# Tuning an antibody against a phage protein

The target is a small phage protein, and the binder is an antibody Fv made of a heavy and a light variable domain.

Target sequence: MKTPHRIKLYIDKGTPKYNPTTGEYEQVEGMYKVVPCFVNAISQSKVFEEYGDRTQKVIVCRFNQEQVSFVQAEYQGALYEPVEAIDAPIKGSVRLRKVVE

Starting antibody: VH: QVQLVQSGAEVKKPGSSVKVSCKASGYTFSNSEISWVRQAPGQGLEYLGYIIPLVSFTNYNDKFKGRVTITADKSTSTAYMELSSLRSEDTAVYYCARGQSVNNPSPFDVWGQGTMVTVSS VL: DVVMTQSPLSLPVTLGQPASISCRSSQSLDDPDFPPELYWFQQRPGQSPRRLIYKVSNRDSGVPDRFSGSGSGTDFTLKISRVEAEDVGVYYCMQSSEYPDTFGQGTKLEIK

In silico complex, binder last:
Amino acid sequence: MKTPHRIKLYIDKGTPKYNPTTGEYEQVEGMYKVVPCFVNAISQSKVFEEYGDRTQKVIVCRFNQEQVSFVQAEYQGALYEPVEAIDAPIKGSVRLRKVVE
Amino acid sequence: QVQLVQSGAEVKKPGSSVKVSCKASGYTFSNSEISWVRQAPGQGLEYLGYIIPLVSFTNYNDKFKGRVTITADKSTSTAYMELSSLRSEDTAVYYCARGQSVNNPSPFDVWGQGTMVTVSS
Amino acid sequence: DVVMTQSPLSLPVTLGQPASISCRSSQSLDDPDFPPELYWFQQRPGQSPRRLIYKVSNRDSGVPDRFSGSGSGTDFTLKISRVEAEDVGVYYCMQSSEYPDTFGQGTKLEIK
Repeated sequence: MKTPHRIKLYIDKGTPKYNPTTGEYEQVEGMYKVVPCFVNAISQSKVFEEYGDRTQKVIVCRFNQEQVSFVQAEYQGALYEPVEAIDAPIKGSVRLRKVVE
Repeated sequence: QVQLVQSGAEVKKPGSSVKVSCKASGYTFSNSEISWVRQAPGQGLEYLGYIIPLVSFTNYNDKFKGRVTITADKSTSTAYMELSSLRSEDTAVYYCARGQSVNNPSPFDVWGQGTMVTVSS
Repeated sequence: DVVMTQSPLSLPVTLGQPASISCRSSQSLDDPDFPPELYWFQQRPGQSPRRLIYKVSNRDSGVPDRFSGSGSGTDFTLKISRVEAEDVGVYYCMQSSEYPDTFGQGTKLEIK
């Protein structure tokens, strides 16, 4: 399978660190890996059928090799999370939904 | 300050196995990949695979799949590469190198000193 | 596997003169979201490889500014603006855009 796309997989979320200059905790980027993949978007109509929310963006990410489990991903400048929590290495593909604020 | 120190040279017979160690210091071992690369005498560099010690995840070059095993011991900050069913063409210097980490998003920024493995009858 | 082809394989250079090493990949390393995963390493005689350039054009800490990298698609170049005696060694390009990571054959730089 061709893997023309690249995705950043966050293996953990970084531990916030205190900044004494600002007096606030700042989010620190966690361990991540950029991996080759093949990404397809799921159509809006299929998203509505399966998840009941037409505004939710869901992508399928397919890998040629077994991939490390991850908690979030970044693709094309947007943050995604697995539709279902991943406890083991990924064999094949995973569905990711766009994180909304 | 970041260092990768490898085990000493080995001479092996065909059909046997070798296990090379790579001890890390000067950084948080679990927060980065350890990759393995080899170089046959007078030849270029060849990638073997990596481990992510944080979650014990490994990935191997298909050329060596089935013969290579990469492990890590977080308590000693040491990665291991074991190559089985050795052949004469496996004679090479084996390097470990640090892969992607929280502080360095690009691979192979630090290399071990290399371990010569000679496979001969 | 992505094949990385370097030229020249042997590069004799007069001290103080420029040097240029070409690296060509068998497929494009371009991606709309990420820089090409193209790296340059220097291996001095008897030593481990040392990373010089990461992601096409970024010099590592401690690498002299006479080293520069450039390129896109399938064609990448390492340049040394003024070769010094300590630059003797073998230079490798590597791609990490596709599994597995693959290296060029190496370019041996010598002072003539």

The site spans several target strands and their neighbouring loops. It offers basic side chains at R6 and K33, hydrophobic surface around I11 and M31, and a loop stretch from Q65 to V68. Target residues carry no prefix, while antibody residues are marked H: (heavy) or L: (light) and numbered sequentially along each chain.

At the start, H:E33 forms a salt bridge with K33, and H:Y50 lies against the same lysine. CDR-H2 also covers I11 and the loop around Q67, H:V102 meets M31, and CDR-L1 and CDR-L3 gather around R6.

Each mutant is built on the best design so far, called the template, and compared with it. All structures here are predicted, and every change in binding is computed from them rather than measured.

## H:S32I and H:F57K

Q: What happens when H:S32I in CDR-H1 is combined with H:F57K in CDR-H2?

A: The pair is expected to reduce affinity sharply and is dropped. H:S32 only grazes M31, whereas the H:F57 ring rests on E66, Q67, V68 and P89. Trading that broad aromatic face for a flexible, charged chain is a plausible cause. However, the mutant cannot be placed reliably on the target, and neither mutation is tested alone.

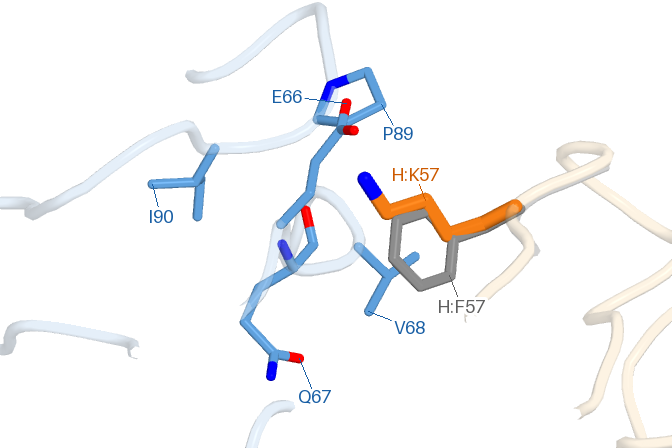
H:F57K laid onto the template's pose near E66, Q67, V68 and P89, with the old side chain gray, the new one orange and target residues blue. These views use one predicted model apiece and draw its polar contacts as dashes; the text counts only contacts that most of the models share.

## H:Q100W and L:S97Y

Q: How does the antibody fare with two new aromatics, H:Q100W in CDR-H3 and L:S97Y in CDR-L3?

A: A large drop in affinity is predicted, so the starting design remains the template. There, H:Q100 lightly brushes the strand from M31 to V34, and the L:S97 backbone hydrogen-bonds to R6. The mutant yields no trustworthy pose, so crowding by one or both rings is only a guess.

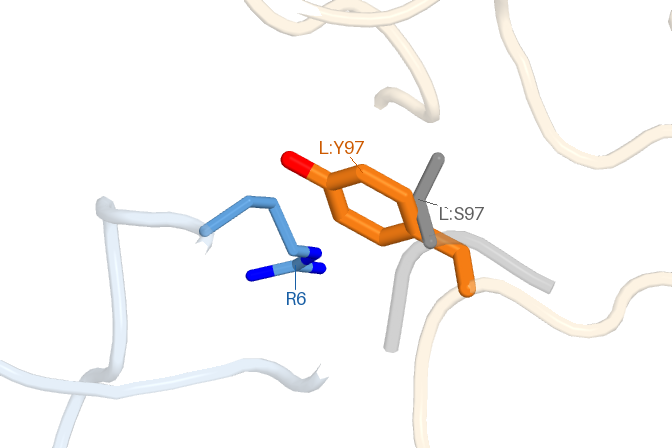
L:S97Y beside target R6.

## H:N31R and L:D31L

Q: What follows from H:N31R in CDR-H1 together with L:D31L in CDR-L1?

A: This mutant is expected to enhance affinity, and it becomes the template. Where H:N31 hardly reaches M31, the longer arginine lies against it and forms a salt bridge with D12. L:L31 keeps the aspartate's contact with R6 and adds P4, a suitably nonpolar partner.

Nearby, H:L54 meets M31, L:P32 meets P4, and H:Q100 hydrogen-bonds to the V34 backbone, although L:E98 loses its salt bridge with R6. Charge pairing and wider nonpolar contact could both help, and this mutant cannot separate them.

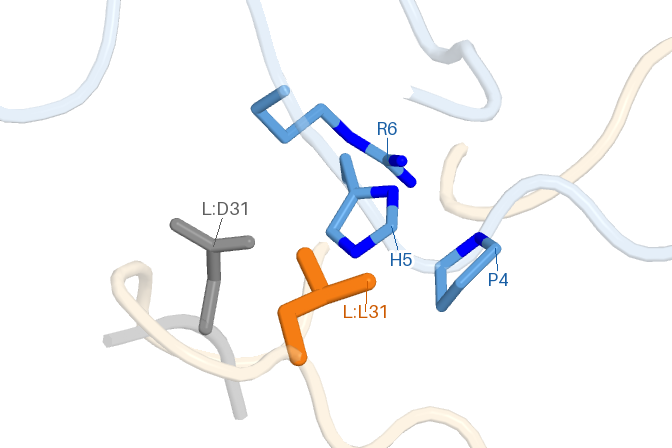
L:D31L with target P4, H5 and R6.

## H:Y50S

Q: What does H:Y50S do in CDR-H2?

A: It is expected to reduce affinity, and the tyrosine stays. The ring lies along K33, while serine makes no lasting contact with the target. H:E33 also loses its packing against K33. The ring probably helps hold the lysine's long hydrocarbon stem beside its acidic partner.

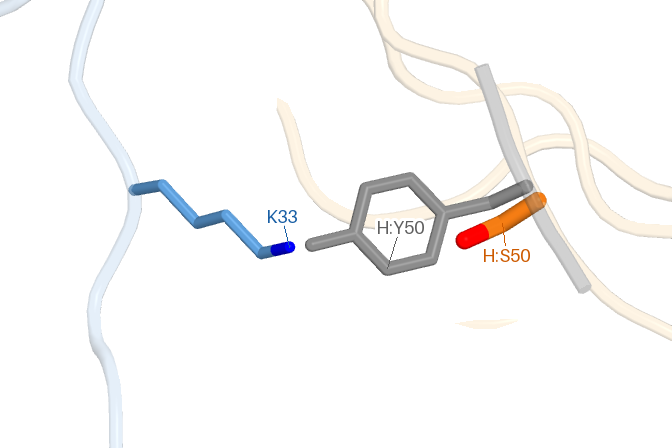
H:Y50S next to target K33.

## H:P105Q

Q: How does H:P105Q in CDR-H3 affect binding?

A: Predicted affinity is essentially unchanged, so the template keeps its proline. That residue has no steady partner here, whereas glutamine reaches Y32. The added contact brings no evident benefit, perhaps because it is offset by losing proline's rigidity.

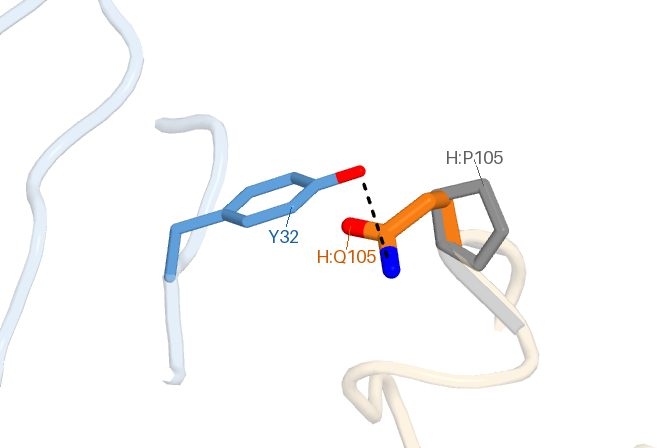
H:P105Q near target Y32.

## H:Q100R

Q: What is the effect of H:Q100R, also in CDR-H3?

A: Reduced affinity is expected, and the mutation is set aside. Glutamine sits against K33 and hydrogen-bonds to the V34 backbone. Arginine instead brings a positive charge close to K33, and the packing between H:E33 and that lysine disappears. Repulsion and the lost backbone bond likely outweigh a new hydrogen bond from H:Y50 to K33.

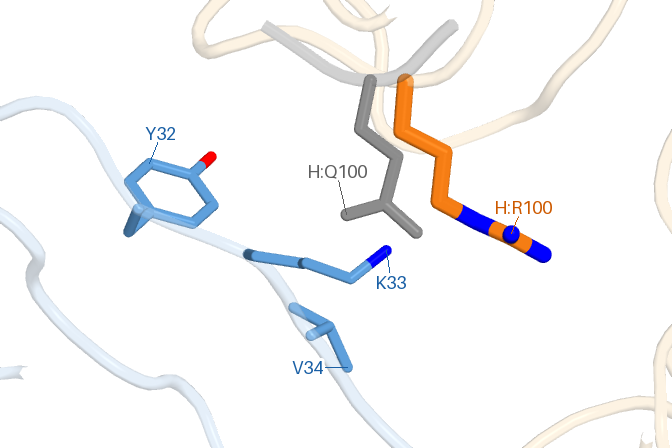
H:Q100R alongside target Y32, K33 and V34.

## H:V102I and L:Y99D

Q: What comes of pairing H:V102I in CDR-H3 with L:Y99D in CDR-L3?

A: Together they are expected to reduce affinity, and neither is kept. Isoleucine touches M31 just as valine does. L:Y99 spans P36 and Q65, but the shorter aspartate reaches only Q65. The cost may lie in the missing P36 contact or in a poorer fit of the larger isoleucine.

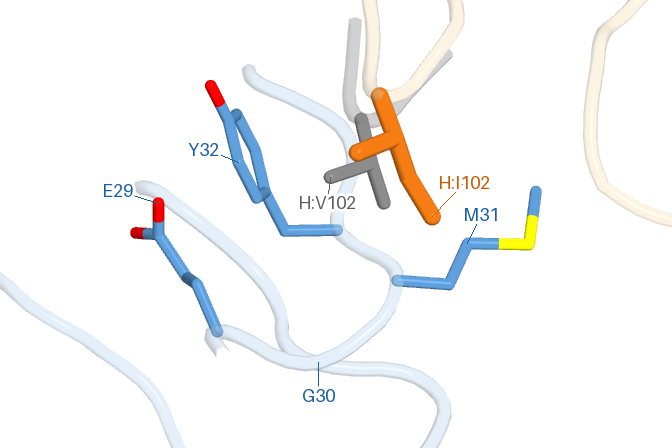
H:V102I beside target E29, G30, M31 and Y32.

## L:F34E and L:E37Y

Q: How does binding respond to L:F34E and L:E37Y, both in CDR-L1?

A: Affinity is predicted to hold about level, and the template stands. L:F34 contacts R6 and V34, and glutamate there retains only R6. Meanwhile, tyrosine replaces L:E37, which merely skims R6, and settles against both R6 and V34. One aromatic ring appears to take over the job of the other.

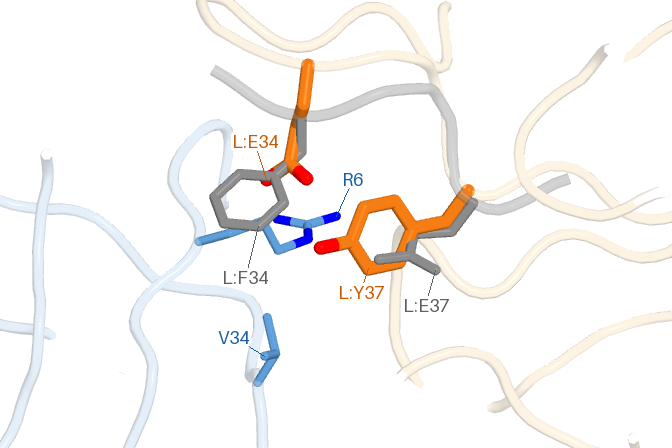
L:F34E and L:E37Y with target R6 and V34.

## H:F57W

Q: What happens when H:F57W enlarges a ring in CDR-H2?

A: The mutation is expected to reduce affinity, so phenylalanine remains. Both rings cover E66, Q67, V68 and P89, and the differences lie elsewhere. H:I52 comes off V68, and H:E33 no longer packs against K33, though H:Y50 gains a hydrogen bond to it. The bulkier ring may displace its neighbours without finding new partners itself.

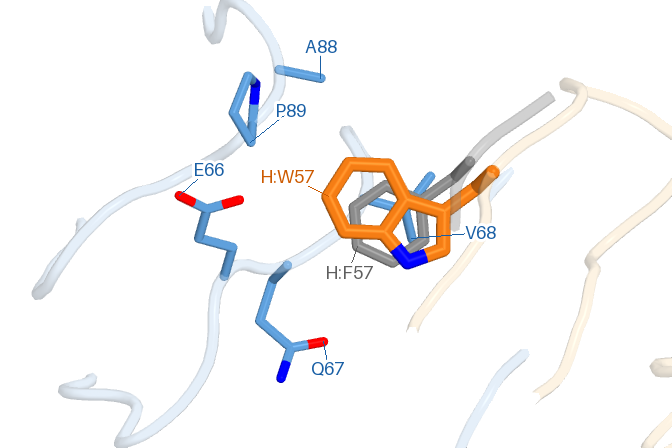
H:F57W among target E66, Q67, V68, A88 and P89.

## L:S97Y

Q: What does L:S97Y in CDR-L3 do on its own?

A: No appreciable change in affinity is expected, and serine is retained. The hydrogen bond to R6 comes from the antibody backbone, so tyrosine can make it too. H:E33 loses packing with K33 and L:E98 its hydrogen bond to T3, at no clear cost. This points to H:Q100W as the likelier problem in the earlier aromatic pair, although the templates differ.

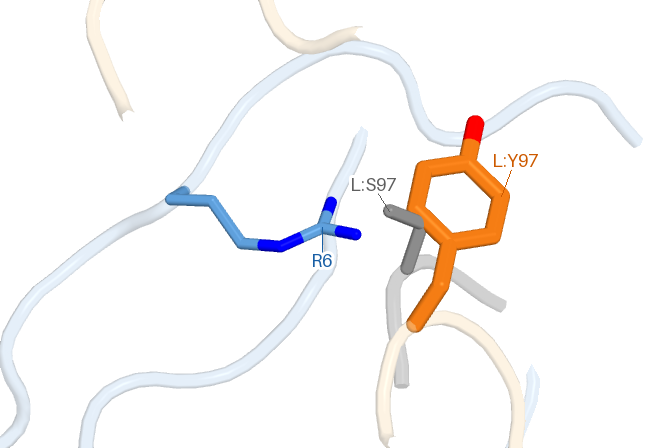
The single mutation L:S97Y near target R6.

## L:L31P

Q: How does L:L31P in CDR-L1 compare with the template?

A: Modelled affinity is about the same, and leucine carries forward. Leucine touches P4 and R6, while proline touches only R6. The contact between this position and P4 therefore seems dispensable.

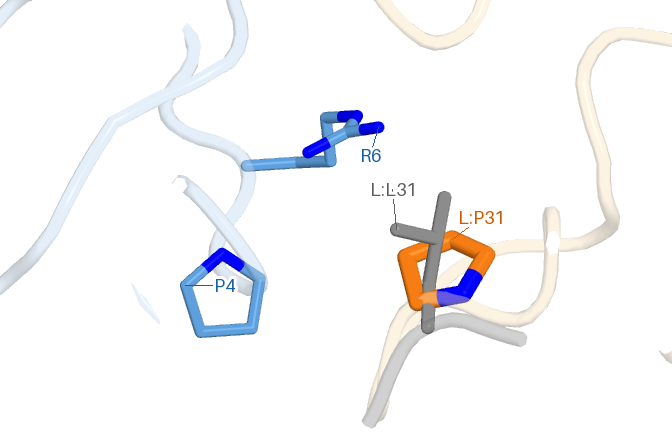
L:L31P with target P4 and R6.

## H:S101L

Q: What results from H:S101L in CDR-H3?

A: Enhanced affinity is expected, and this mutant is the new template. Serine has no stable target contact. Leucine nestles against M31 and K33, and its backbone hydrogen-bonds to the backbone of Y32. Alternate side chains on a strand face the same way, so methionine and the lysine stem plausibly form one nonpolar patch that suits leucine.

In addition, H:P105 meets Y32, L:F34 reaches K8, and L:E98 regains its salt bridge with R6. These gains apparently outweigh the loss of packing by H:E33 on K33 and H:I52 on M31, and of the H:Q100 bond to V34.

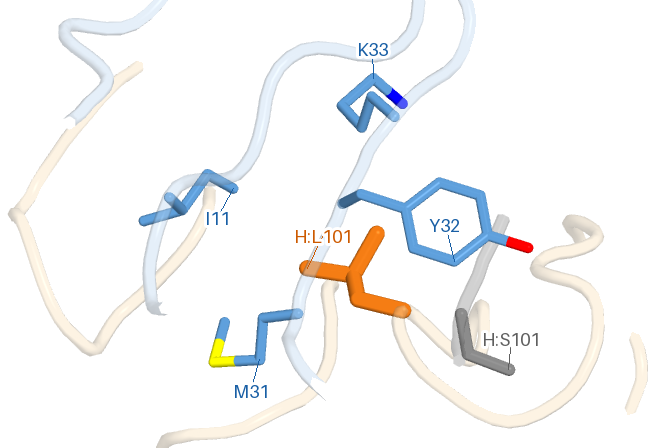
H:S101L with target I11, M31, Y32 and K33.

## L:L29F and L:Y99D

Q: What if L:L29F in CDR-L1 accompanies L:Y99D in CDR-L3?

A: Predicted affinity hardly moves, and neither mutation is adopted. Neither L:L29 nor its replacement engages the target steadily. In this template L:Y99 touches only Q65, which aspartate also does. With no P36 contact to lose, L:Y99D may cost less than before, or H:V102I may have caused the earlier decline.

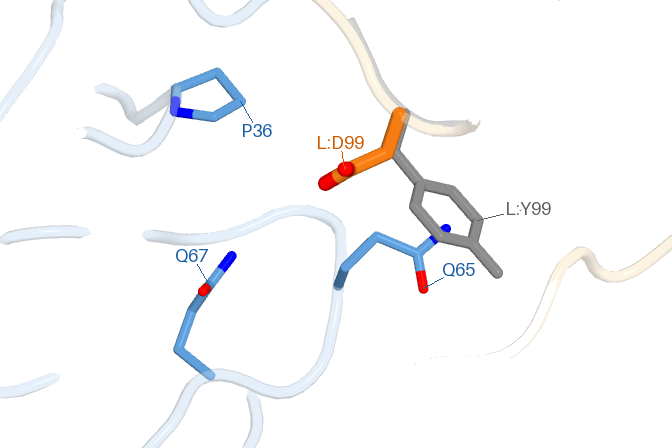
L:Y99D near target P36, Q65 and Q67.

## H:N104R and L:S97R

Q: What do two arginines, H:N104R in CDR-H3 and L:S97R in CDR-L3, bring?

A: They are expected to reduce affinity and are discarded. The heavy-chain position only brushes Y32, before and after. L:R97 preserves the backbone bond to R6 but puts its own positive charge near that arginine. H:Y50 also parts from K33, and L:F34 from K8. Repulsion at R6 is a reasonable suspect, though H:N104R cannot be cleared.

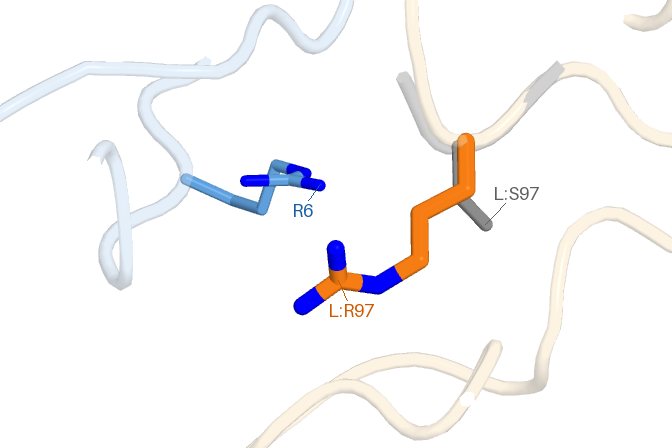
L:S97R next to target R6.

## H:R31N and L:S97N

Q: What happens when the reversion H:R31N in CDR-H1 is joined by L:S97N in CDR-L3?

A: Affinity is expected to stay much the same, leaving the template as it is. H:R31 pairs with D12, hydrogen-bonds to the E29 backbone and leans on M31, while asparagine keeps just a faint touch on M31. L:N97 maintains the backbone bond to R6.

The contacts do not explain why so much can be lost so cheaply. L:D31L may have supplied the earlier gain, or H:L101 or L:N97 may compensate here.

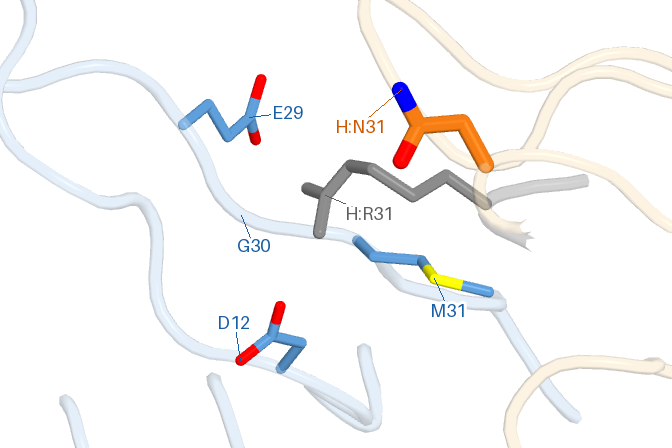
H:R31N with target D12, E29, G30 and M31.

## L:S97E

Q: How does an acidic side chain fare in CDR-L3, with L:S97E?

A: The predicted effect on affinity is neutral, and serine stays. Glutamate forms a salt bridge with R6 in place of serine's backbone hydrogen bond. Since L:E98 already pairs with R6 in the template, another acid may gain too little to repay the cost of shedding its water.

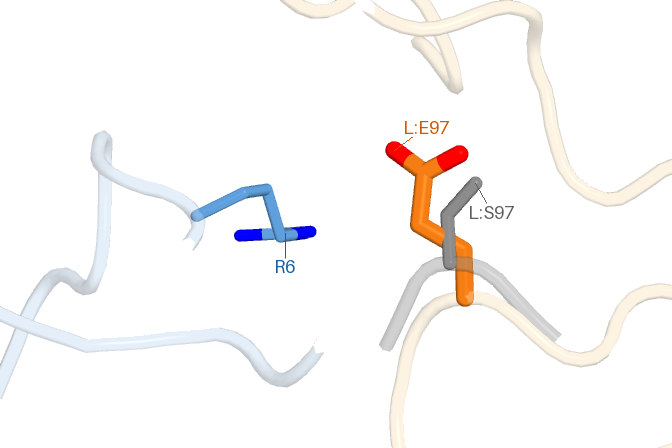
L:S97E beside target R6.

## The resulting design

The best design carries H:N31R, H:S101L and L:D31L. Together they are expected to enhance affinity greatly over the starting antibody, though the modelled interface is only moderately confident.

Final antibody: VH: QVQLVQSGAEVKKPGSSVKVSCKASGYTFSRSEISWVRQAPGQGLEYLGYIIPLVSFTNYNDKFKGRVTITADKSTSTAYMELSSLRSEDTAVYYCARGQLVNNPSPFDVWGQGTMVTVSS VL: DVVMTQSPLSLPVTLGQPASISCRSSQSLDLPDFPPELYWFQQRPGQSPRRLIYKVSNRDSGVPDRFSGSGSGTDFTLKISRVEAEDVGVYYCMQSSEYPDTFGQGTKLEIK

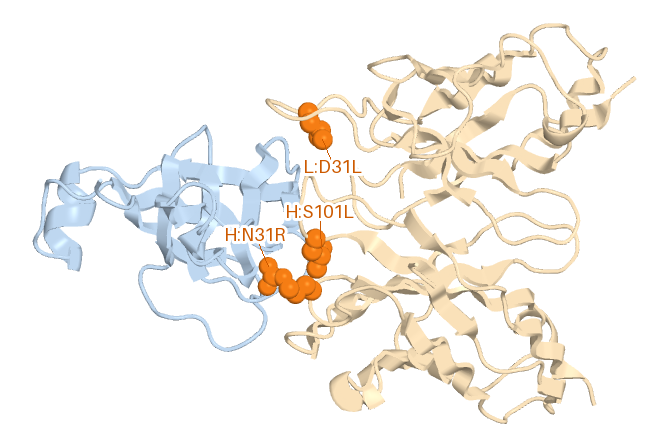
The whole final complex, with the target pale blue, the antibody pale orange and the side chains changed by H:N31R, H:S101L and L:D31L as orange spheres.

## What this target wants from a binder

The predictions favor hydrophobic cover over M31 and the stem of K33, with backbone pairing to Y32. H:L101 provides both and is the only improvement traced to a single mutation. H:L54 and H:V102 add to the cover on M31, while H:I52 and H:V55 shield I11. K33 is well served by the acid H:E33 and the ring of H:Y50, and the surface from E66 to V68 with P89 prefers H:F57 to the larger tryptophan.

Around R6, the favored arrangement has a nonpolar residue such as L:L31, an aromatic in CDR-L1 that also reaches V34, and the acid L:E98. L:S97 tolerates several replacements, none with a predicted gain. H:R31 complements D12 but appears dispensable, so a modelled salt bridge is no guarantee of benefit.

The predictions argue against positive charge close to K33 and probably R6, against shrinking H:Y50, and against arginine in place of H:Q100. Tryptophan at H:Q100 and lysine at H:F57 also look risky, though each is seen only alongside another mutation.